Target, an outer membrane β-barrel domain-containing protein from Bacteroidales: MMKKTVLALAIVLGSFAASAQNDLGKQLWRNFNVGWNVYRTQDYRWRNMFIGSGYLQRFEALPKAYVYGGMNINWSKYTIYGTGRYALMANDAVLKTTSFSIPLNAGYQVFRTKGFRLNLYTGPTFEMILASKLDGNTYDNINRFQTGWTAGSTLQFLYLFRARVAYSYYPTSLLSDFHMPRSAFTLSIGF

Starting design, a 64-residue minibinder: PLSFGERVKYSLLYVEAEKKEPPYEGDDEERAAKAATPEGKAAAAERQRLADEAKRRGWDIEKQ

A model of the two together, with the target as the first chain:
């Protein structure tokens, strides 16, 4: 049953967090980041800011590889053009959302020199839209659960400073009334 | 725990020591020869000393 599955998942996640609490805290500080997503077509414009962090796991058997699981809070603004395929009205409409997202990435170190690393990564992103407003009014004709795929790179300097650049595609529809997929170019920085 | 400025300081010193060690890739015989020099051995010892000191103060450079 759905309620028992959710409870079981919460118990498993809580147990993992408790057993890794000290290491988890260090990882969350290490992986803290802020960033932006942007995209523009003839049909819409998407501008976004996010903050987040996550956990990175490496492997002895393949030391250049890693997996990363993150958690982000996102603030998005969509301008949906009245002349585009997804027009909600004759004039342009502004949709603002607050969302939570979980990127899951597999990455690989493709280049390393003294004090510099370059990683490439790819993976899905799962998003839950928590709040949405169209021109200032609560708007419910959206699909709150979204899935996308990201590919990108991470630049790390001096074992400390990090920058990420990426591209994401969300094939799921943002709006209930149209099939409106989304794309984004990402820039983020972390310490 | 280390402040951000102290972490930058440790990172810079760590990288300075790394620069005196062999590159991560390249001819194995040349890399081994460079590591065996007195300069290479001293650099490896200093790099490890810095990493251990930072780790005792709460920051594991080598896991970054």
């Amino acid at each position: 049953m759905m309620k028992k599955t959710v409870l079981a998942l919460a118990i498993v996640l809580g147990s993992f967090a408790a057993s890794a609490q000290n290491d988890l805290g260090k990882q969350l500080w290490r992986n803290f980041n802020v960033g932006w997503n942007v995209y523009r077509t003839q049909d819409y414009r998407w501008r976004n800011m996010f903050i987040g962090s996550g956990y990175l796991q490496r492997f002895e058997a393949l030391p250049k590889a890693y997996v990363y699981g993150g958690m982000n809070i996102n603030w998005s603004k969509y301008t949906i053009y009245g002349t585009g395929r997804y027009a909600l009205m004759a004039n342009d409409a502004v949709l603002k959302t607050t969302s939570f997202s979980i990127p899951l990435n597999a990455g690989y170190q493709v280049f390393r020199t003294k004090g510099f690393r370059l990683n490439l990564y790819t993976g899905p992103t799962f998003e839950m839209i928590l709040a949405s407003k169209l021109d200032g009014n609560t708007y419910d004709n959206i699909n709150r659960f979204q899935t996308g795929w990201t590919a990108g790179s991470t630049l790390q300097f001096l074992y400390l400073f990090r920058a990420r650049v990426a591209y994401s595609y969300y094939p799921t529809s943002l709006l209930s009334d149209f099939h409106m997929p989304r794309s984004a170019f990402t820039l983020s920085i972390g310490f | 725990p280390l402040s951000f400025g102290e972490r930058v300081k440790y990172s810079l010193l760590y990288v300075e020591a790394e620069k005196k060690e062999p590159p991560y890739e390249g001819d194995d015989e040349e890399r081994a020869a460079k590591a065996a020099t007195p300069e290479g051995k001293a650099a490896a010892a200093e790099r490890q000393r810095l990493a251990d000191e930072a780790k005792r103060r709460g920051w594991d450079i080598e896991k970054q």

The site combined a greasy patch of the target (L158, Y159, L160, F161 and F191) with a basic stretch from R112 to K114 and the arginines R30 and R117. The binder met it with its first helix, the following loop and its C-terminal tail. All structures and binding outcomes described here were computed, not measured.

## Mutant 1: E25D

Per the model, E25D probably lowered affinity for the target. In the binder's loop, E25 had formed a salt bridge with target K64. Aspartate kept the charge but made no lasting contact, presumably because it was too short. The starting design remained the running best.

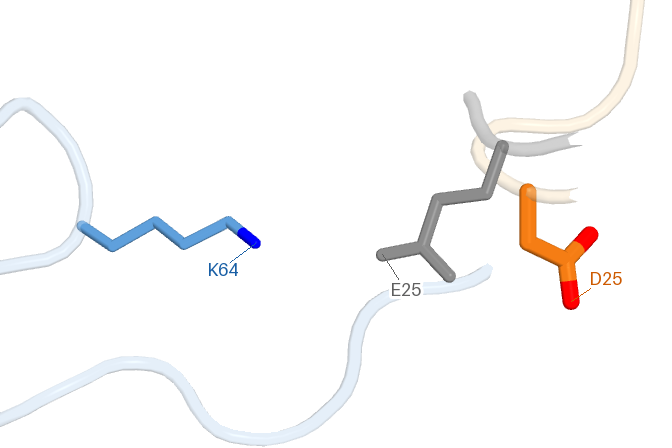
E25D beside target K64, with the old side chain in gray, the new in orange and target residues in blue. Only one of the repeated predictions is pictured each time, with dashes for its possible hydrogen bonds; the description keeps to bonds found in a majority of the models.

## Mutant 2: E21I

In the E21I variant, predicted recognition was far poorer than in the running best. Loop residue E21 had hydrogen-bonded to target K114 through its backbone, and the mutant could not be placed reliably. Since isoleucine offers the same backbone groups, that contact did not explain the loss.

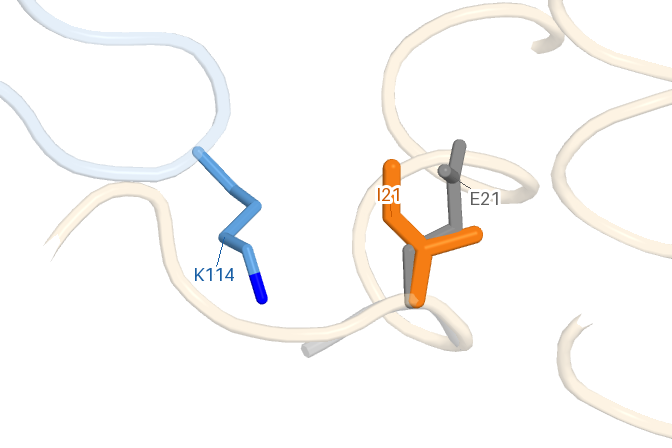
E21I with target K114.

## Mutant 3: E25Q

E25Q was a predicted upgrade to binding. Glutamine gave up the salt bridge to target K64 and hydrogen-bonded to the backbone of target R112. Unlike either acid, it can donate a hydrogen bond, which may explain the gain. This mutant became the running best.

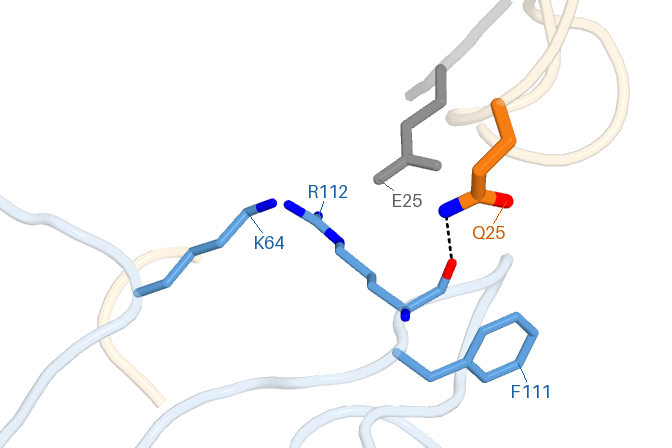
E25Q with target K64, F111 and R112.

## Mutant 4: Q64W

Q64W probably reduced affinity, according to the model. The binder's terminal glutamine had hydrogen-bonded to target R58, R117 and R162. Tryptophan kept the R58 bond but otherwise rested against target Q156 and R162, while the first helix lost packing with target L158. The ring seemed a poor fit for this polar spot.

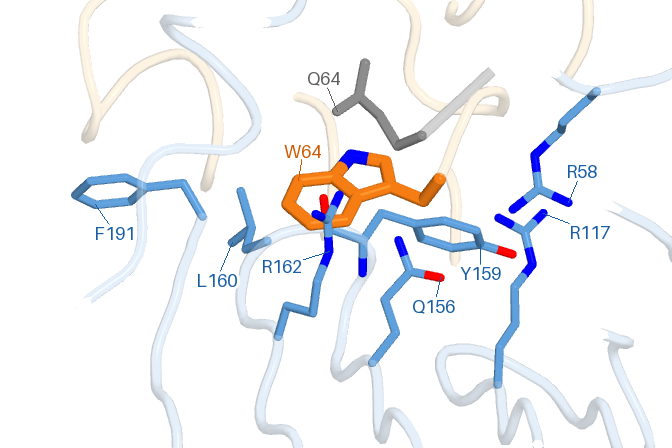
Q64W with target residues including R58, R117, Q156 and R162.

## Mutant 5: P23Q

Computed recognition was much poorer with P23Q, which yielded no dependable complex. P23 had only grazed target K114, so its contacts explained little. Proline's rigidity may have shaped the binder's loop.

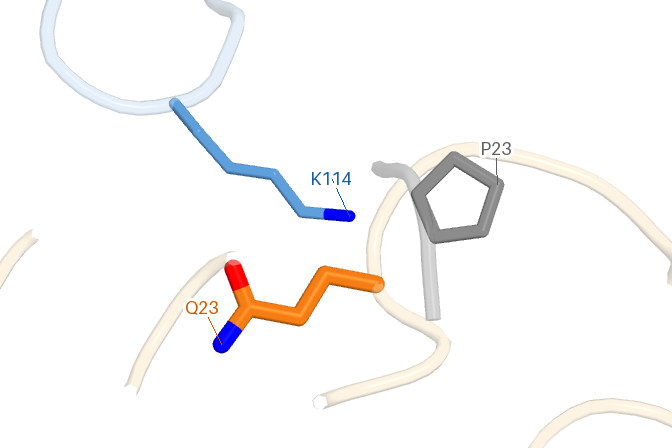
P23Q with target K114.

## Mutant 6: E18Y

E18Y was a large predicted downgrade. From the first helix, E18 had formed a salt bridge with target R112 and hydrogen bonds with target K114, G115 and Y159. The mutant had no trustworthy placement, suggesting that a bulky, neutral ring could not replace the carboxylate in this network.

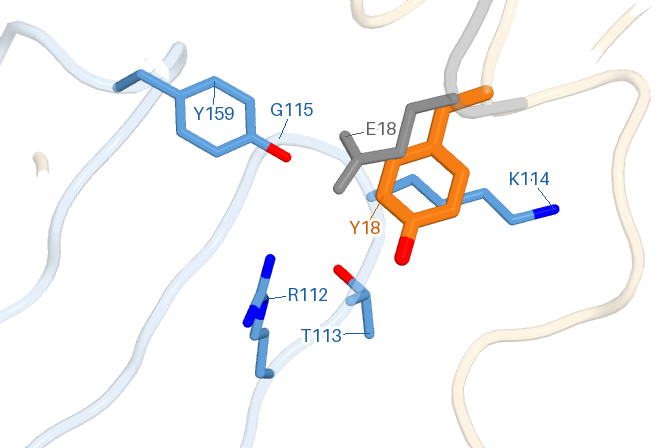
E18Y with target R112, T113, K114, G115 and Y159.

## Mutant 7: S11L

Per the model, S11L probably cut affinity sharply. S11, in the first helix, had nestled against target L158 and hydrogen-bonded to its backbone. No reliable complex emerged with leucine, which lacks the hydroxyl and may have been too large.

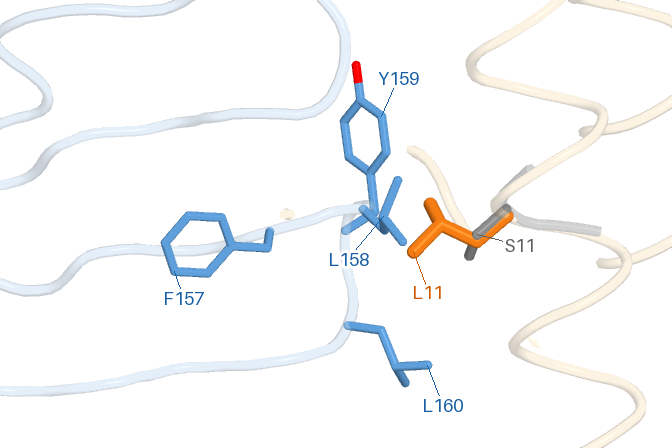
S11L, laid onto the earlier design's pose, with target F157, L158, Y159 and L160.

## Mutant 8: F4V

In the F4V variant, predicted recognition improved. Near the start of the first helix, F4 had touched target L160, F161 and F191. Valine retained only F191, but binder V8 now met F161 and binder W59 met L160. The smaller side chain perhaps let its neighbors settle onto the greasy patch. F4V/E25Q became the running best.

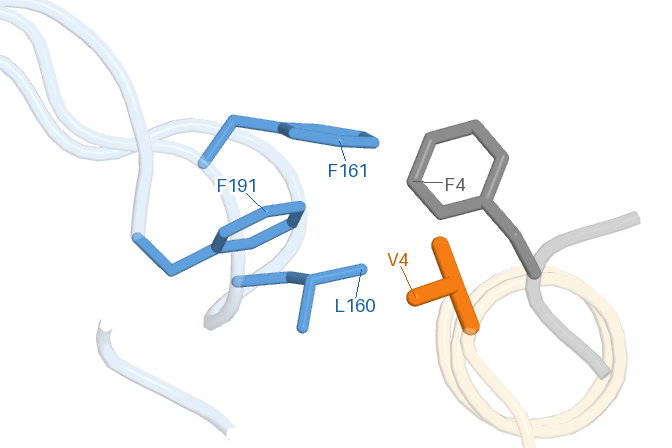
F4V with target L160, F161 and F191.

## Mutant 9: K19Y

K19Y was a major downgrade to modelled binding. Like the lysine in the first helix, tyrosine lay against target K114 and bonded to it through the backbone. Binder V4 lost touch with target F191, but the contacts hardly accounted for so large a drop.

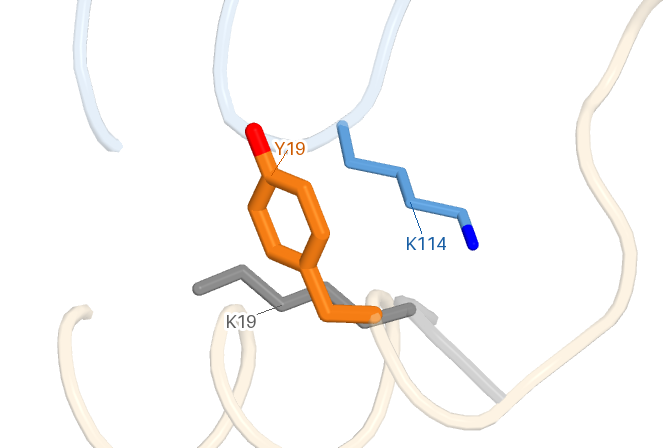
K19Y with target K114.

## Mutant 10: R7Q

The model suggested that R7Q lowered affinity. In the first helix, R7 had lain against target L160 and R30, despite sharing the latter's charge. Glutamine removed the like-charge pairing but touched only L160. Arginine's packing apparently outweighed any repulsion.

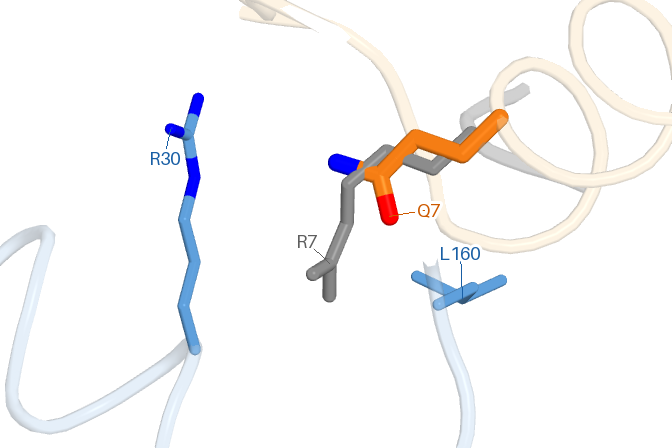
R7Q with target R30 and L160.

## Mutant 11: Q64N

With Q64N, computed recognition surpassed that of the running best. The terminal residue kept its backbone bonds to target R58 and R117 and added others to Q156 and R162, while its side chain now bonded to the backbone of target Y159. Binder E62 and K63 also gained backbone bonds, so the shorter amide seemed to seat the whole tail. F4V/E25Q/Q64N became the running best.

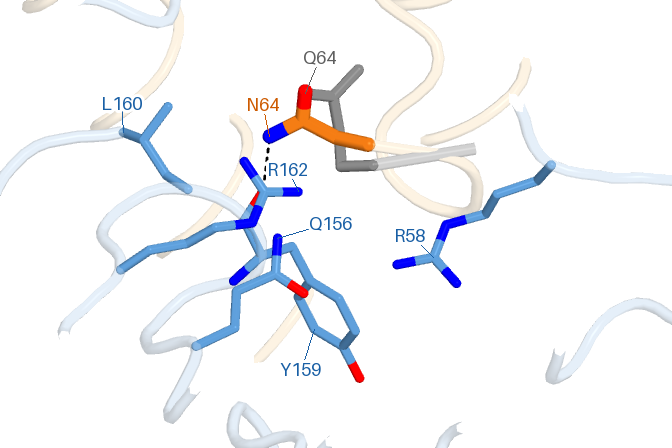
Q64N with target R58, Q156, Y159, L160 and R162.

## Mutant 12: W59E

W59E was a steep downgrade to predicted binding. In the binder's tail, W59 had leaned on target R30 and L160. Glutamate might have paired with the arginine, yet no credible complex formed in the model. The broad indole surface probably mattered more than charge.

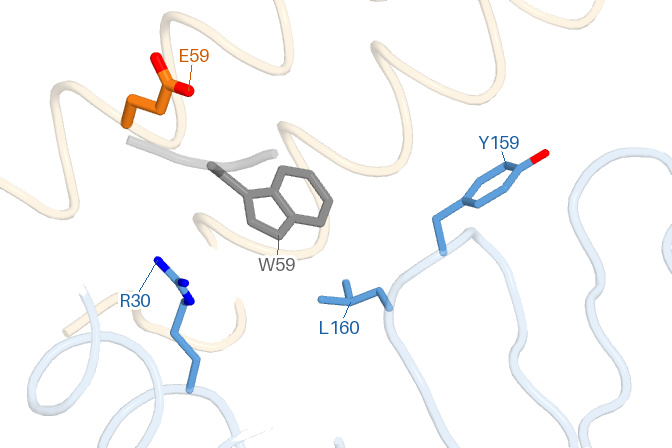
W59E, laid onto the earlier design's pose, with target R30, Y159 and L160.

## Mutant 13: E21Y

Per the model, E21Y probably weakened affinity greatly. The backbone bond from binder E21 to target K114 gave way to an uncertain placement, as with isoleucine. Either bulk or the missing charge could have been responsible.

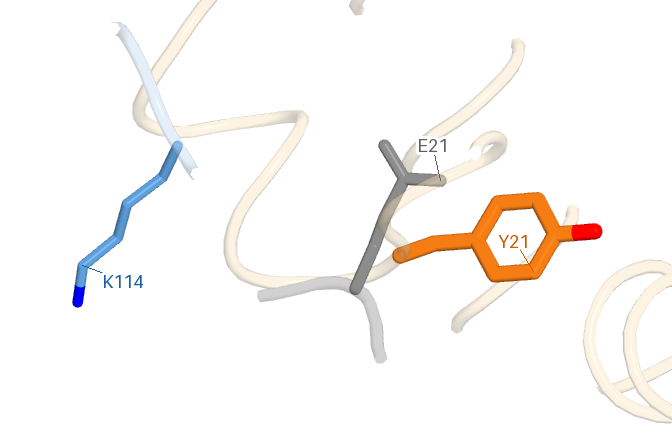
E21Y with target K114.

## Mutant 14: E21A

Predicted recognition was far poorer in the E21A variant. Alanine made no steady contact, binder E18 and K19 lost their backbone bonds to target K114, and binder Y24 lost its bond to target R112. Bulk alone therefore could not explain the results at position 21. All three replacements removed a negative charge that may suit this basic stretch.

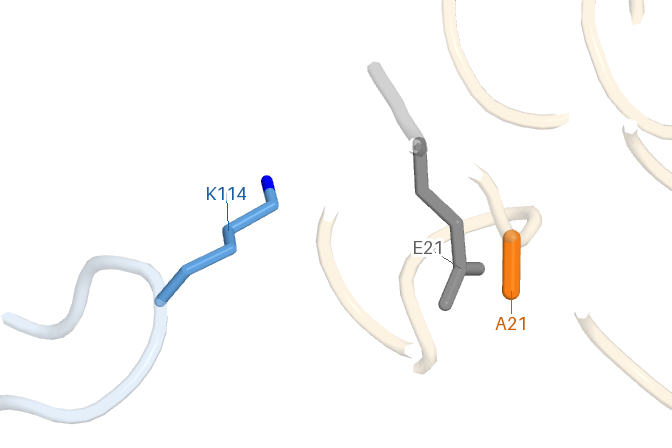
E21A with target K114.

## Mutant 15: I61E

I61E was a severe downgrade in the prediction. Tail residue I61 had rested against target Y159, and with glutamate the binder could not be positioned with confidence. A carboxylate was probably a poor substitute for hydrocarbon against that ring.

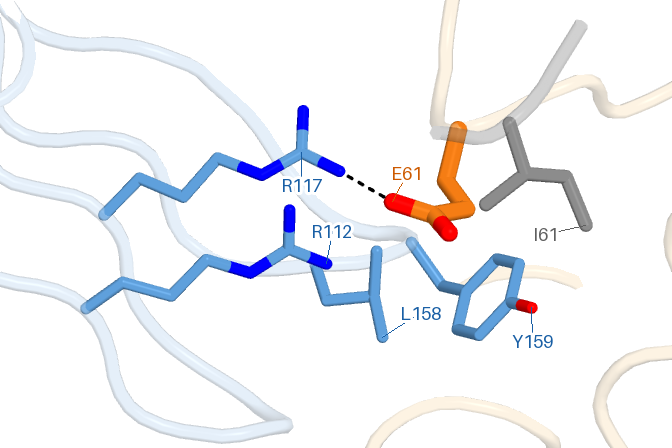
I61E with target R112, R117, L158 and Y159.

## Mutant 16: N64P

N64P probably lowered affinity substantially, by the model's account. Proline lay against target L56, R58 and Y66, but of the terminal asparagine's hydrogen bonds it kept only that to target R162. Binder V4 and R7 lost contacts too. With a constrained backbone and no amide hydrogen, proline likely could not anchor the tail in the same way.

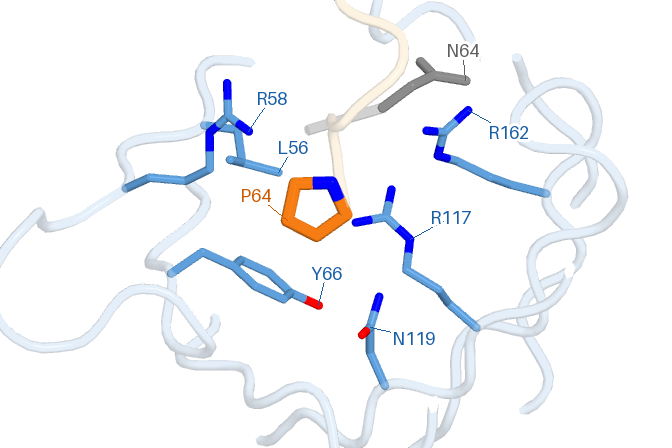
N64P, with the old binder laid onto the new pose, among target residues including L56, R58, Y66 and R162.

## Mutant 17: Y24D

In the Y24D variant, computed recognition fell far below that of the running best. Loop residue Y24 had hydrogen-bonded to target R112 and covered R112, T113 and K114. Aspartate formed a salt bridge with R112 but lost that packing, which the charge pair apparently could not replace.

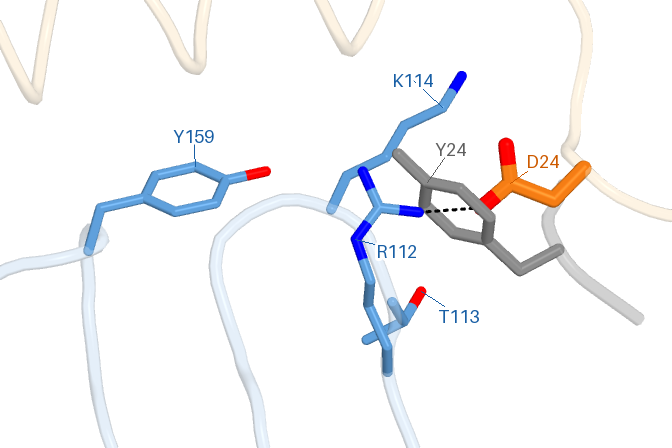
Y24D with target R112, T113, K114 and Y159.

## The final design

The best design overall carried F4V/E25Q/Q64N. It was predicted to bind far better than the starting design, with a confidently modelled interface.

Final sequence: PLSVGERVKYSLLYVEAEKKEPPYQGDDEERAAKAATPEGKAAAAERQRLADEAKRRGWDIEKN

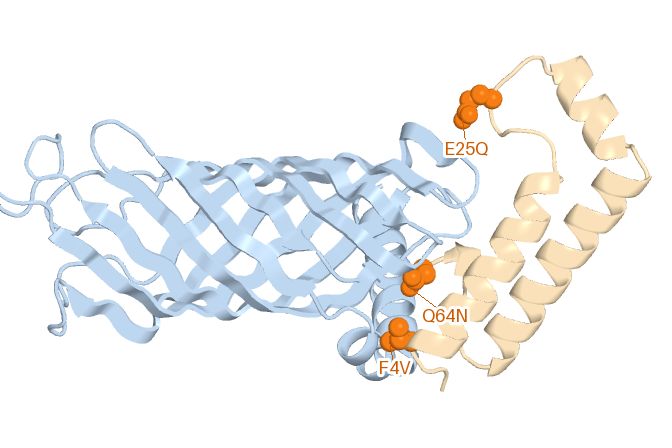
The final complex, with the target in pale blue, the binder in pale orange and side chains that differ from the start as orange spheres.

## What the target wants

Along the target's greasy patch, the predictions favored close fit: a compact hydrophobe at binder position 4, a small hydroxyl at 11 for the L158 backbone, and broad or nonpolar side chains at W59 and I61. Binder R7 was worth keeping despite its nearness to target R30.

Along target R112 to K114, they favored glutamate at binder positions 18 and 21, an aromatic ring at 24 and glutamine at 25. Binder K19 and P23 were also best retained, for less evident reasons. At position 64, they favored asparagine, whose short amide reached the target Y159 backbone while its own backbone engaged target R58, R117, Q156 and R162.

The predictions argued against extra bulk at binder positions 11, 18 and 19, and against tryptophan or proline at the C-terminus. Although the site was rich in basic residues, they also disfavored trading the packing side chains at 24, 59 and 61 for acids.